# Designing a nanobody against a MarR-type protein

How can a nanobody grip a largely helical surface where charged side chains lie among tyrosines, leucines and alanines? Covering the nonpolar groups releases water, but polar groups buried alongside them need new partners. The target here is an HTH marR-type domain-containing protein from Phascolarctobacterium.

Target sequence: MTHKLPIDAIKTLLIACHEAKRVVELQPPLPEGLTPGNLKVLDYIEYLERTAQPPKVSDIADLLQVTRPGITRLVGELQAINVIEKFSDEQDKRIVRLRMTDAGRKIHAYYIEQYHGWLATQLTDISEADINTTAATIAKLYQTMSTHKPALQGHAPTIRKRKEKNND

Starting nanobody: EVQLVESGGGLVQPGGSLRLSCAASGFTISNYRMAWFRQAPGKEREFVAESRSGRSPNYGASVVGRFTMSRDDSKNTVYLQMNSLRAEDTAVYYCAARFAFLYAGGFAYWGQGTLVTVSS

Predicted complex (target, then binder):
């Protein structure tokens, strides 16, 4: 039996993704120099410091699925605001690793730990199962859309702007 | 149904080796970060190792150099090779999974664990 979702279910899903972008925009404003993109890099550096060891730039690029030039830019932004620093690996000086500065730890504590802690007290109607299902659905949608081109038939229709009244 | 089933635990003497397996069903591990955690009696759960398909694993400081995580995506299974075992490695070892894009946050799936006892 072929499983096929109704078109209205597809609309529901895509509209919900649109609203999810608006939800992200309701997060606290970030200070100058800090963006959602580089904050994600800082958060990942914190994760690796806590669980394993300070990362190389390549470790971050691989895990965040960002191009090497893209991750180099985001790391540079964080260095410019003194929230991370580079250092040489003790065993192999050719290896450059990243760690948070004291200022970086304060930024992470305020914008990630405290904010997430507050939000957790507010979301009493959302279960962990809901969160896991939501994450899984988004991951499946992204994987499908990023790896498959739509099989649309014919040429794209032409879009025409409405003519101003000019009776030529 | 999603399941993670660990196996290979047992009793081993200090300095010995043991290989754990975690067989996944209900999903394909190729799109997941797979991880090993452990919990000794009376202690908090401790990170052991994590990997993505095609990438080198990250290891917890207490096991780096002694443990090696590997994966076989064709068998939907991950492994933990534990060498130079010590008494402090005694714990229940858990396999866990989260989607690859979740660089942080929680793990959605957990196994029931397999007991490793390191004792003379």
């Amino acid at each position: 039996m072929t499983h096929k979702l109704p078109i209205d279910a597809i609309k529901t899903l895509l509209i919900a993704c649109h609203e999810a972008k608006r939800v992200v925009e309701l997060q606290p404003p970030l200070p100058e120099g800090l963006t959602p993109g580089n904050l994600k890099v800082l958060d990942y550096i914190e994760y690796l410091e806590r669980t394993a060891q300070p990362p190389k730039v390549s470790d971050i690029a691989d895990l965040l699925q960002v191009t090497r030039p893209g991750i180099t830019r985001l790391v540079g932004e964080l260095q410019a605001i003194n929230v991370i620093e580079k250092f040489s690996d003790e065993q192999d000086k050719r290896i450059v690793r990243l760690r948070m500065t004291d200022a970086g730890r304060k930024i992470h504590a305020y914008y990630i730990e405290q904010y997430h802690g507050w939000l957790a007290t507010q979301l009493t109607d959302i279960s962990e199962a809901d969160i896991n299902t939501t994450a899984a659905t988004i991951a499946k949608l992204y994987q499908t859309m990023s790896t498959h081109k739509p099989a649309l038939q014919g040429h794209a229709p032409t879009i025409r702007k409405r003519k101003e009244k000019n009776n030529d | 149904e999603v399941q993670l089933v660990e196996s290979g635990g047992g009793l081993v003497q200090p300095g010995g080796s043991l290989r754990l397996s975690c067989a996944a069903s209900g999903f394909t591990i190729s799109n997941y970060r797979m991880a090993w955690f452990r919990q000794a009696p009376g202690k908090e759960r401790e990170f052991v190792a994590e990997s993505r398909s095609g990438r080198s694993p990250n290891y917890g400081a207490s096991v780096v150099g002694r443990f090696t995580m590997s994966r076989d995506d064709s068998k939907n299974t991950v492994y933990l090779q534990m060498n130079s075992l010590r008494a402090e490695d005694t714990a229940v070892y858990y396999c866990a999974a989260r989607f690859a894009f979740l660089y942080a946050g929680g793990f959605a799936y957990w196994g029931q664990g397999t007991l490793v006892t390191v004792s003379s």

All structures and binding effects are computed from models, not measured. Numbering runs sequentially along each chain, without an antibody numbering scheme. Every substitution is in the binder and is made on the running best, initially the starting design.

## Trial 1

Q: If the running best acquires Arg55 to Val, which way is binding predicted to move?

A: Probably nowhere. In CDR2, Arg55 forms a salt bridge with target Asp62, whereas Val rests against target Asp62 and Leu63. The charge pair may add little, or the new packing may offset its loss. Arg55 stays.

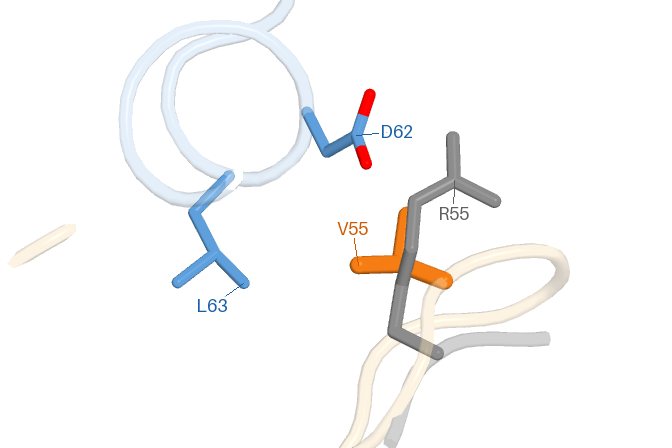
Arg55 to Val near Asp62 and Leu63, with the old side chain gray, the new one orange and target residues blue. Throughout, dashed lines are the polar contacts of just the one model drawn; a bond that most other predictions lack is treated as absent in the text.

## Trial 2

Q: Is the Tyr103 to Asn variant predicted to bind more tightly or more loosely than the running best?

A: Much more loosely. Tyr103, in CDR3, lies against target Lys40, Asp43, Tyr44 and Leu64. With Asn, the complex cannot be modelled reliably. A small amide probably cannot fill tyrosine's place.

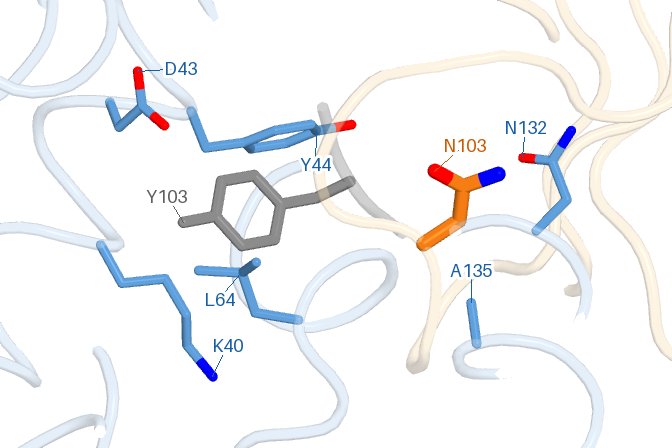
Tyr103 to Asn, overlaid on the earlier pose, near target Lys40, Asp43, Tyr44 and Leu64.

## Trial 3

Q: True or false: with Tyr59 to Ile, predicted binding falls below the running best's.

A: False; it improves. Both side chains at this CDR2 position only graze target Ala52, so the contacts do not explain the gain. Ile59 is carried forward.

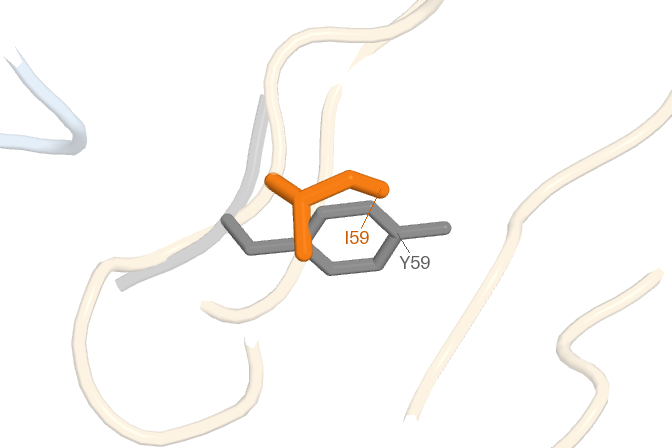
Tyr59 to Ile, with no target residue close enough to be drawn.

## Trial 4

Q: For predicted binding, is Glu50 to Gln an improvement or a regression?

A: A large regression. Glu50, in CDR2, hydrogen-bonds to target Tyr47, and the Gln variant has no trustworthy pose. Gln is similar in size but neutral, suggesting that the carboxylate, a stronger hydrogen-bond acceptor, matters.

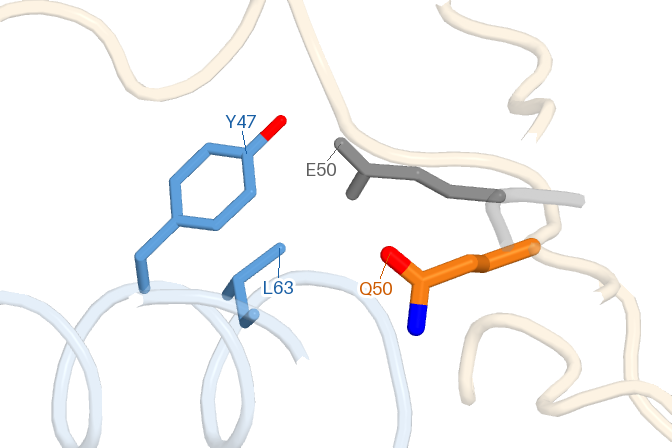
Glu50 to Gln near target Tyr47 and Leu63.

## Trial 5

Q: Suppose the running best takes on Tyr103 to Asp. Where does predicted binding go?

A: Sharply downward. Tyr103 now sits against target Lys40, Tyr44 and Leu64. Asp might in principle pair with the lysine, but no dependable pose emerges. A short acid probably suits this partly nonpolar patch poorly.

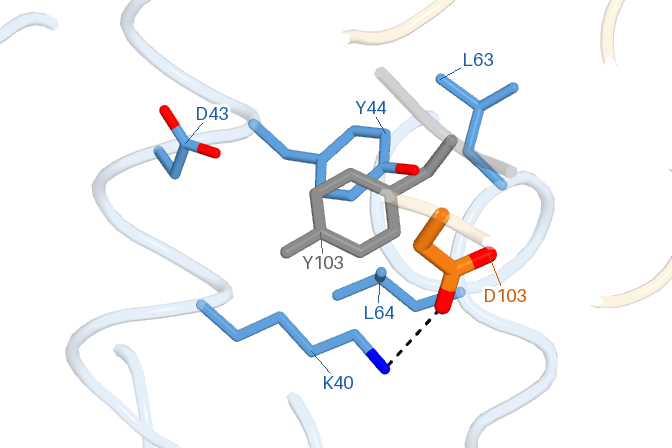
Tyr103 to Asp near target Lys40, Asp43, Tyr44 and Leu64.

## Trial 6

Q: Does Tyr103 to Glu give a tighter or a looser binder in the model?

A: Far looser. Tyrosine's packing on target Lys40, Tyr44 and Leu64 gives way to an uncertain pose. Extra reach does not rescue an acid, perhaps because target Asp43 is also nearby.

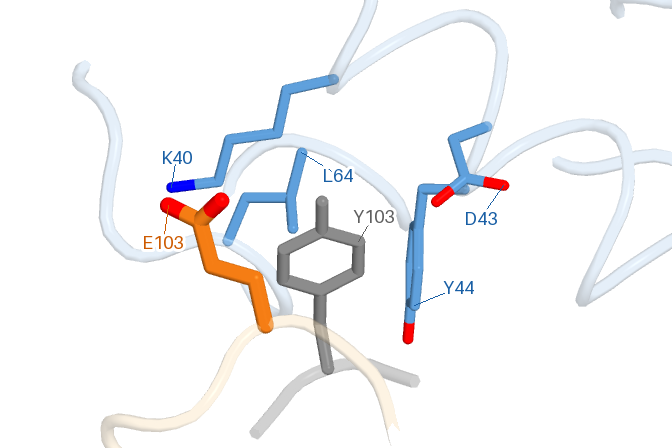
Tyr103 to Glu, overlaid on the earlier pose, near target Lys40, Asp43, Tyr44 and Leu64.

## Trial 7

Q: True or false: with Asn58 to His and Tyr103 to Leu, the nanobody is predicted to bind less well.

A: True, by a wide margin. In CDR2, His58 settles against target Leu63, which Asn only brushed. Leu103 keeps target Tyr44 and Leu64 but loses Lys40, and binder Phe101 loses target Ala135. Poorer CDR3 packing may be responsible, though neither substitution is tested alone.

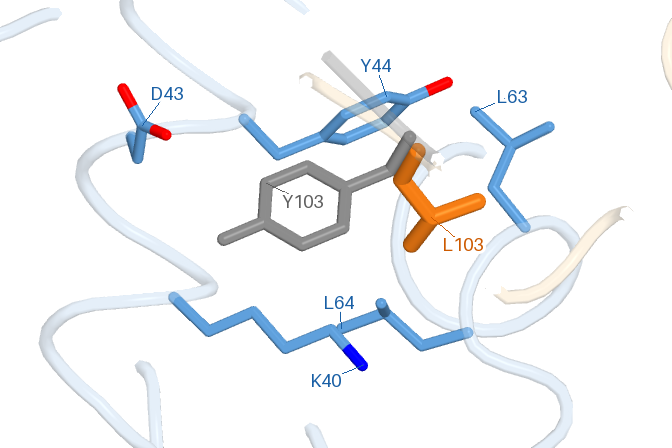
Tyr103 to Leu near target Lys40, Tyr44 and Leu64.

## Trial 8

Q: Do Asn31 to Tyr and Arg33 to Met together advance or set back predicted binding?

A: They set it back. In CDR1, Tyr31 packs against target Gln143, which Asn scarcely reached. Met33 cannot replace arginine's hydrogen bond to the backbone of target Leu63 and only skims target Tyr47. Binder Arg52 also loses its bond to the target's Asp62 backbone. These losses may outweigh the packing, but the substitutions cannot be judged separately.

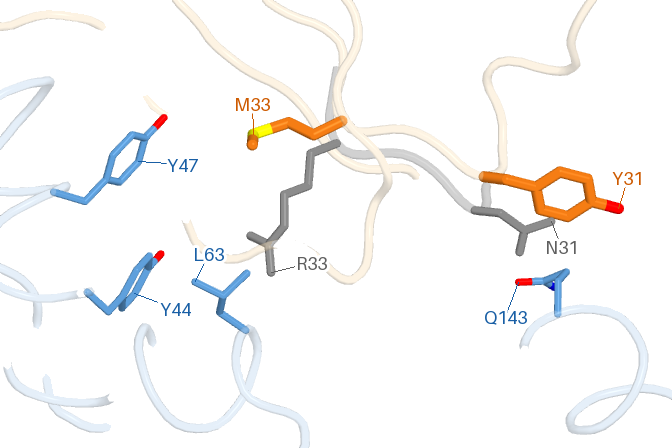
Arg33 to Met and Asn31 to Tyr near target Tyr47, Leu63 and Gln143.

## Trial 9

Q: If Tyr103 to Ile enters the running best, which way should binding move?

A: Downward, the model predicts, though less steeply than with the polar replacements. Ile retains target Tyr44 and Leu64, adds Leu63 and loses Lys40. A branched hydrocarbon seems to do only part of tyrosine's job.

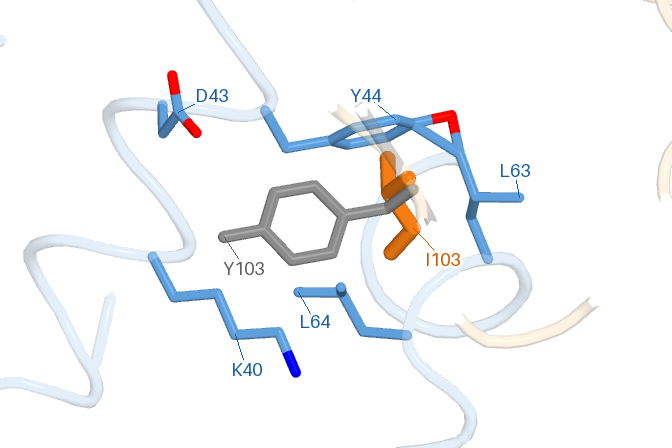
Tyr103 to Ile near target Lys40, Tyr44, Leu63 and Leu64.

## Trial 10

Q: Is the Arg98 to Thr variant expected to be a tighter or a looser binder?

A: Neither; it is about level. In CDR3, Arg98 hydrogen-bonds to target Tyr47, while Thr makes no lasting contact. Binder Arg33 gains a hydrogen bond to Tyr47 and binder Glu50 packs against it, which may compensate, although binder Arg52 loses its bond to target Asp62. Arg98 stays.

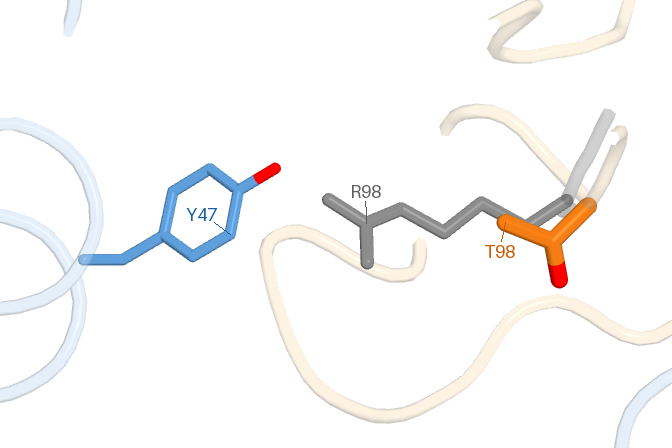
Arg98 to Thr near target Tyr47.

## Trial 11

Q: True or false: Phe99 to Met with Tyr103 to Phe weakens predicted binding.

A: True, severely, and the pose becomes unreliable. In CDR3, Phe99 covers target Ala135, Ala136 and Ala139, whose small side chains leave room for a ring. Met removes that ring while Phe103 removes a hydroxyl near target Lys40, Tyr44 and Leu64. This trial alone cannot divide the blame.

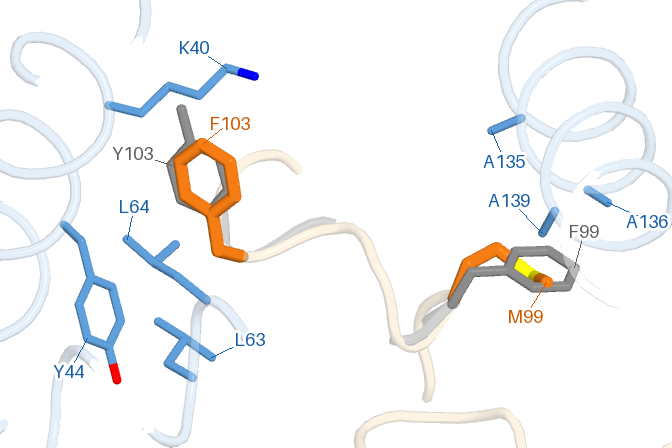
Phe99 to Met and Tyr103 to Phe near target Lys40, Tyr44, Leu64, Ala135, Ala136 and Ala139.

## Trial 12

Q: Is Arg52 to Ile with Tyr103 to Asp a predicted improvement or a regression?

A: A major regression, with no credible pose. Arg52, in CDR2, bonds to the backbone of target Asp62 and leans on target Leu63 and Gln65. Asp103 alone already causes a comparable drop, so this says little about Ile52.

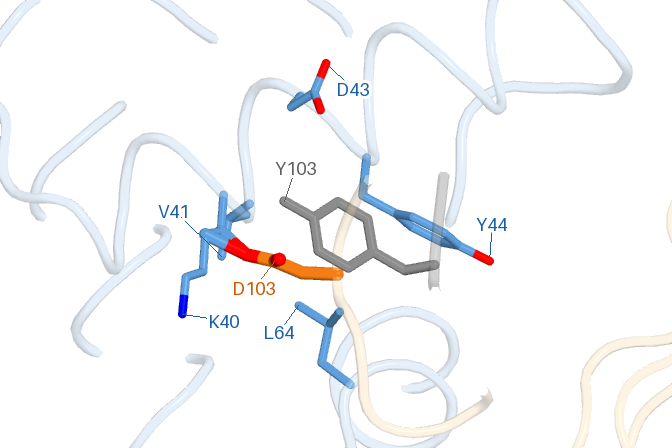
Tyr103 to Asp near target Lys40, Asp43, Tyr44 and Leu64.

## Trial 13

Q: Should the running best acquire Asn31 to Leu and Arg52 to Ser, how would predicted binding move?

A: It would stay roughly flat. Leu31 turns a glancing contact with target Gln143 into packing, while Ser52 gives up arginine's contacts with target Asp62, Leu63 and Gln65. The effects may cancel, or both may be small. Neither substitution is kept.

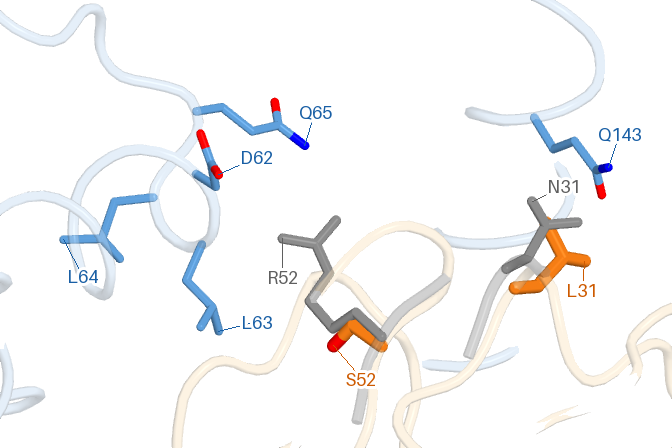
Asn31 to Leu and Arg52 to Ser near target Asp62, Leu63, Gln65 and Gln143.

## Trial 14

Q: With Glu50 to Tyr, is modelled binding tighter or looser?

A: Much looser. No reliable pose replaces the one in which Glu50 bonds to target Tyr47. Tyr is bulkier and, like Gln, uncharged, which again suggests a need for the carboxylate.

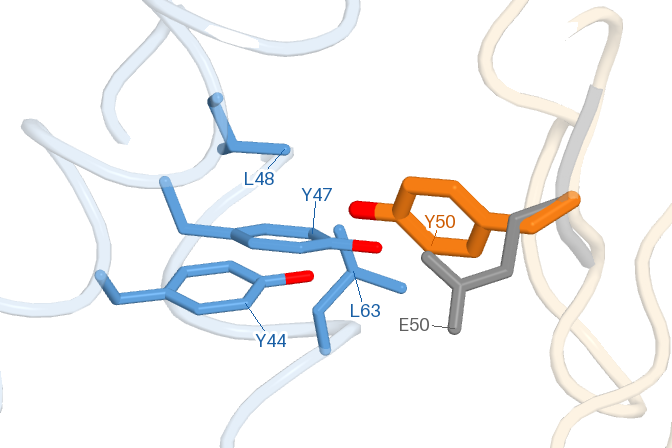
Glu50 to Tyr, overlaid on the earlier pose, near target Tyr44, Tyr47, Leu48 and Leu63.

## Trial 15

Q: True or false: with Arg52 to Ile and Arg55 to Gly, predicted binding no longer reaches that of the running best.

A: False; it is better. Ile52 keeps target Gln65 but loses Leu63 and the Asp62 backbone bond, and Gly55 hardly reaches Asp62. Fewer contacts do not explain a gain, though shedding long, flexible, charged side chains might help. The substitutions share the credit, and both are carried forward.

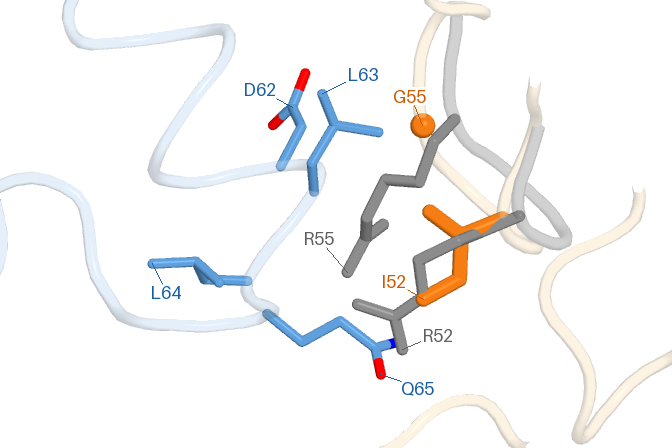
Arg52 to Ile and Arg55 to Gly near target Asp62, Leu63 and Gln65.

## Trial 16

Q: Is Tyr103 to Phe on its own an improvement or a regression in predicted binding?

A: A steep regression, leaving the pose in doubt. Phe keeps the ring that lay against target Lys40, Tyr44 and Leu64 and lacks only the hydroxyl. That group seems important, although the contacts show no hydrogen bond to explain why.

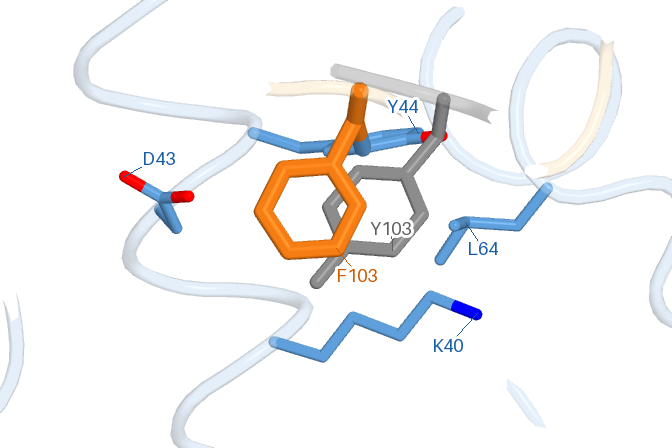
Tyr103 to Phe near target Lys40, Asp43, Tyr44 and Leu64.

## Trial 17

Q: If the running best, now carrying Ile52 and Gly55, acquires Tyr103 to Asp, where does predicted binding head?

A: Far downward, again without a convincing pose. The altered CDR2 apparently does nothing to make an acid acceptable against target Lys40, Tyr44 and Leu64.

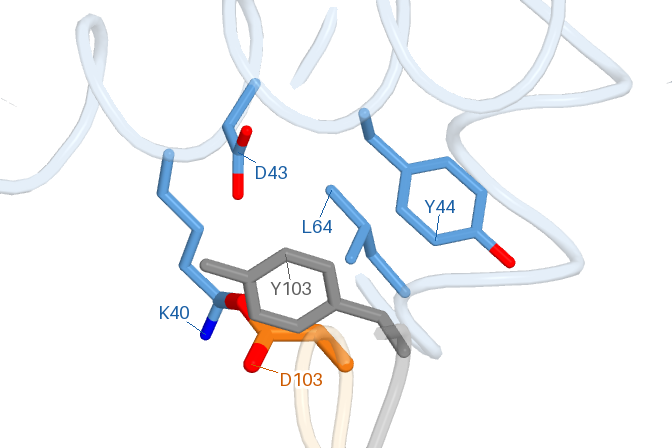
Tyr103 to Asp near target Lys40, Asp43, Tyr44 and Leu64.

## Trial 18

Q: Is the Ala104 to Val variant predicted to be tighter or looser than the running best?

A: Tighter. Ala104, in CDR3, has no persistent target contact, but Val reaches target Tyr44 and Tyr47, plausibly filling a gap beside their rings. New hydrogen bonds also join binder Ser53's backbone to target Gln65, and binder Asn58 to target Thr51. Val104 is carried forward.

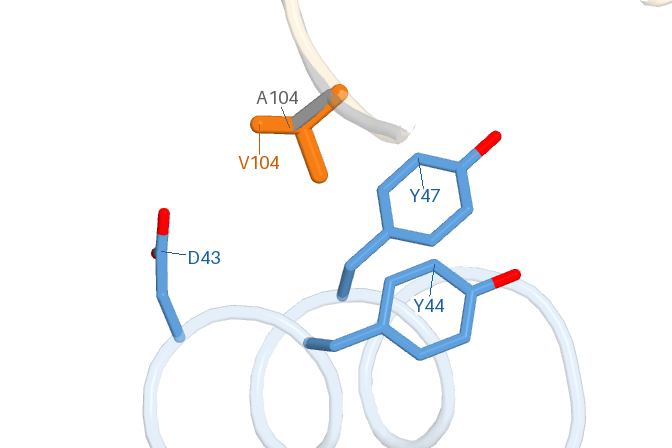
Ala104 to Val near target Asp43, Tyr44 and Tyr47.

## The resulting design

The overall best combines Tyr59 to Ile, Arg52 to Ile, Arg55 to Gly and Ala104 to Val. Its interface is confidently modelled, and it is predicted to bind far better than the starting design.

Final nanobody: EVQLVESGGGLVQPGGSLRLSCAASGFTISNYRMAWFRQAPGKEREFVAESISGGSPNIGASVVGRFTMSRDDSKNTVYLQMNSLRAEDTAVYYCAARFAFLYVGGFAYWGQGTLVTVSS

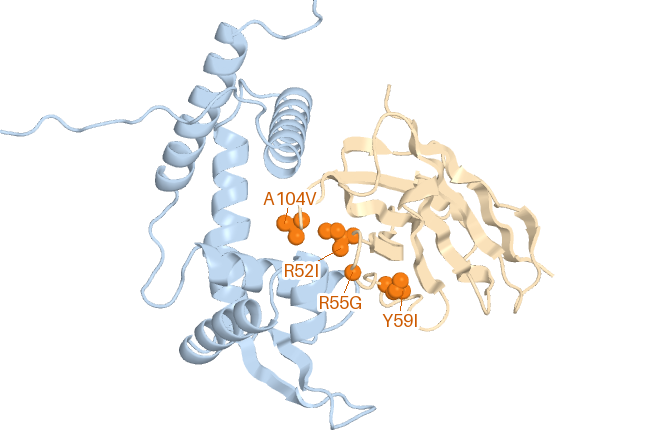
The final complex, with the target pale blue, the binder pale orange and side chains that differ from the start as orange spheres.

## What this target wants

The predictions favor tyrosine at binder position 103, against target Lys40, Tyr44 and Leu64, and glutamate at 50, bonded to target Tyr47. A small branched hydrophobe at 104 adds packing on the target's tyrosines. Binder Phe99 and Phe101 cover the alanine patch around target Ala135 and Ala139, and binder Arg33 bonds to the target's Leu63 backbone, though none of these is tested alone.

In CDR2, the predictions favor Ile59 and the pairing of Ile52 with Gly55, so arginine contacts with target Asp62 appear dispensable. Position 98 tolerates Thr. The changes to avoid are neutral replacements for Glu50 and any of the tested replacements for Tyr103, even one as conservative as Phe.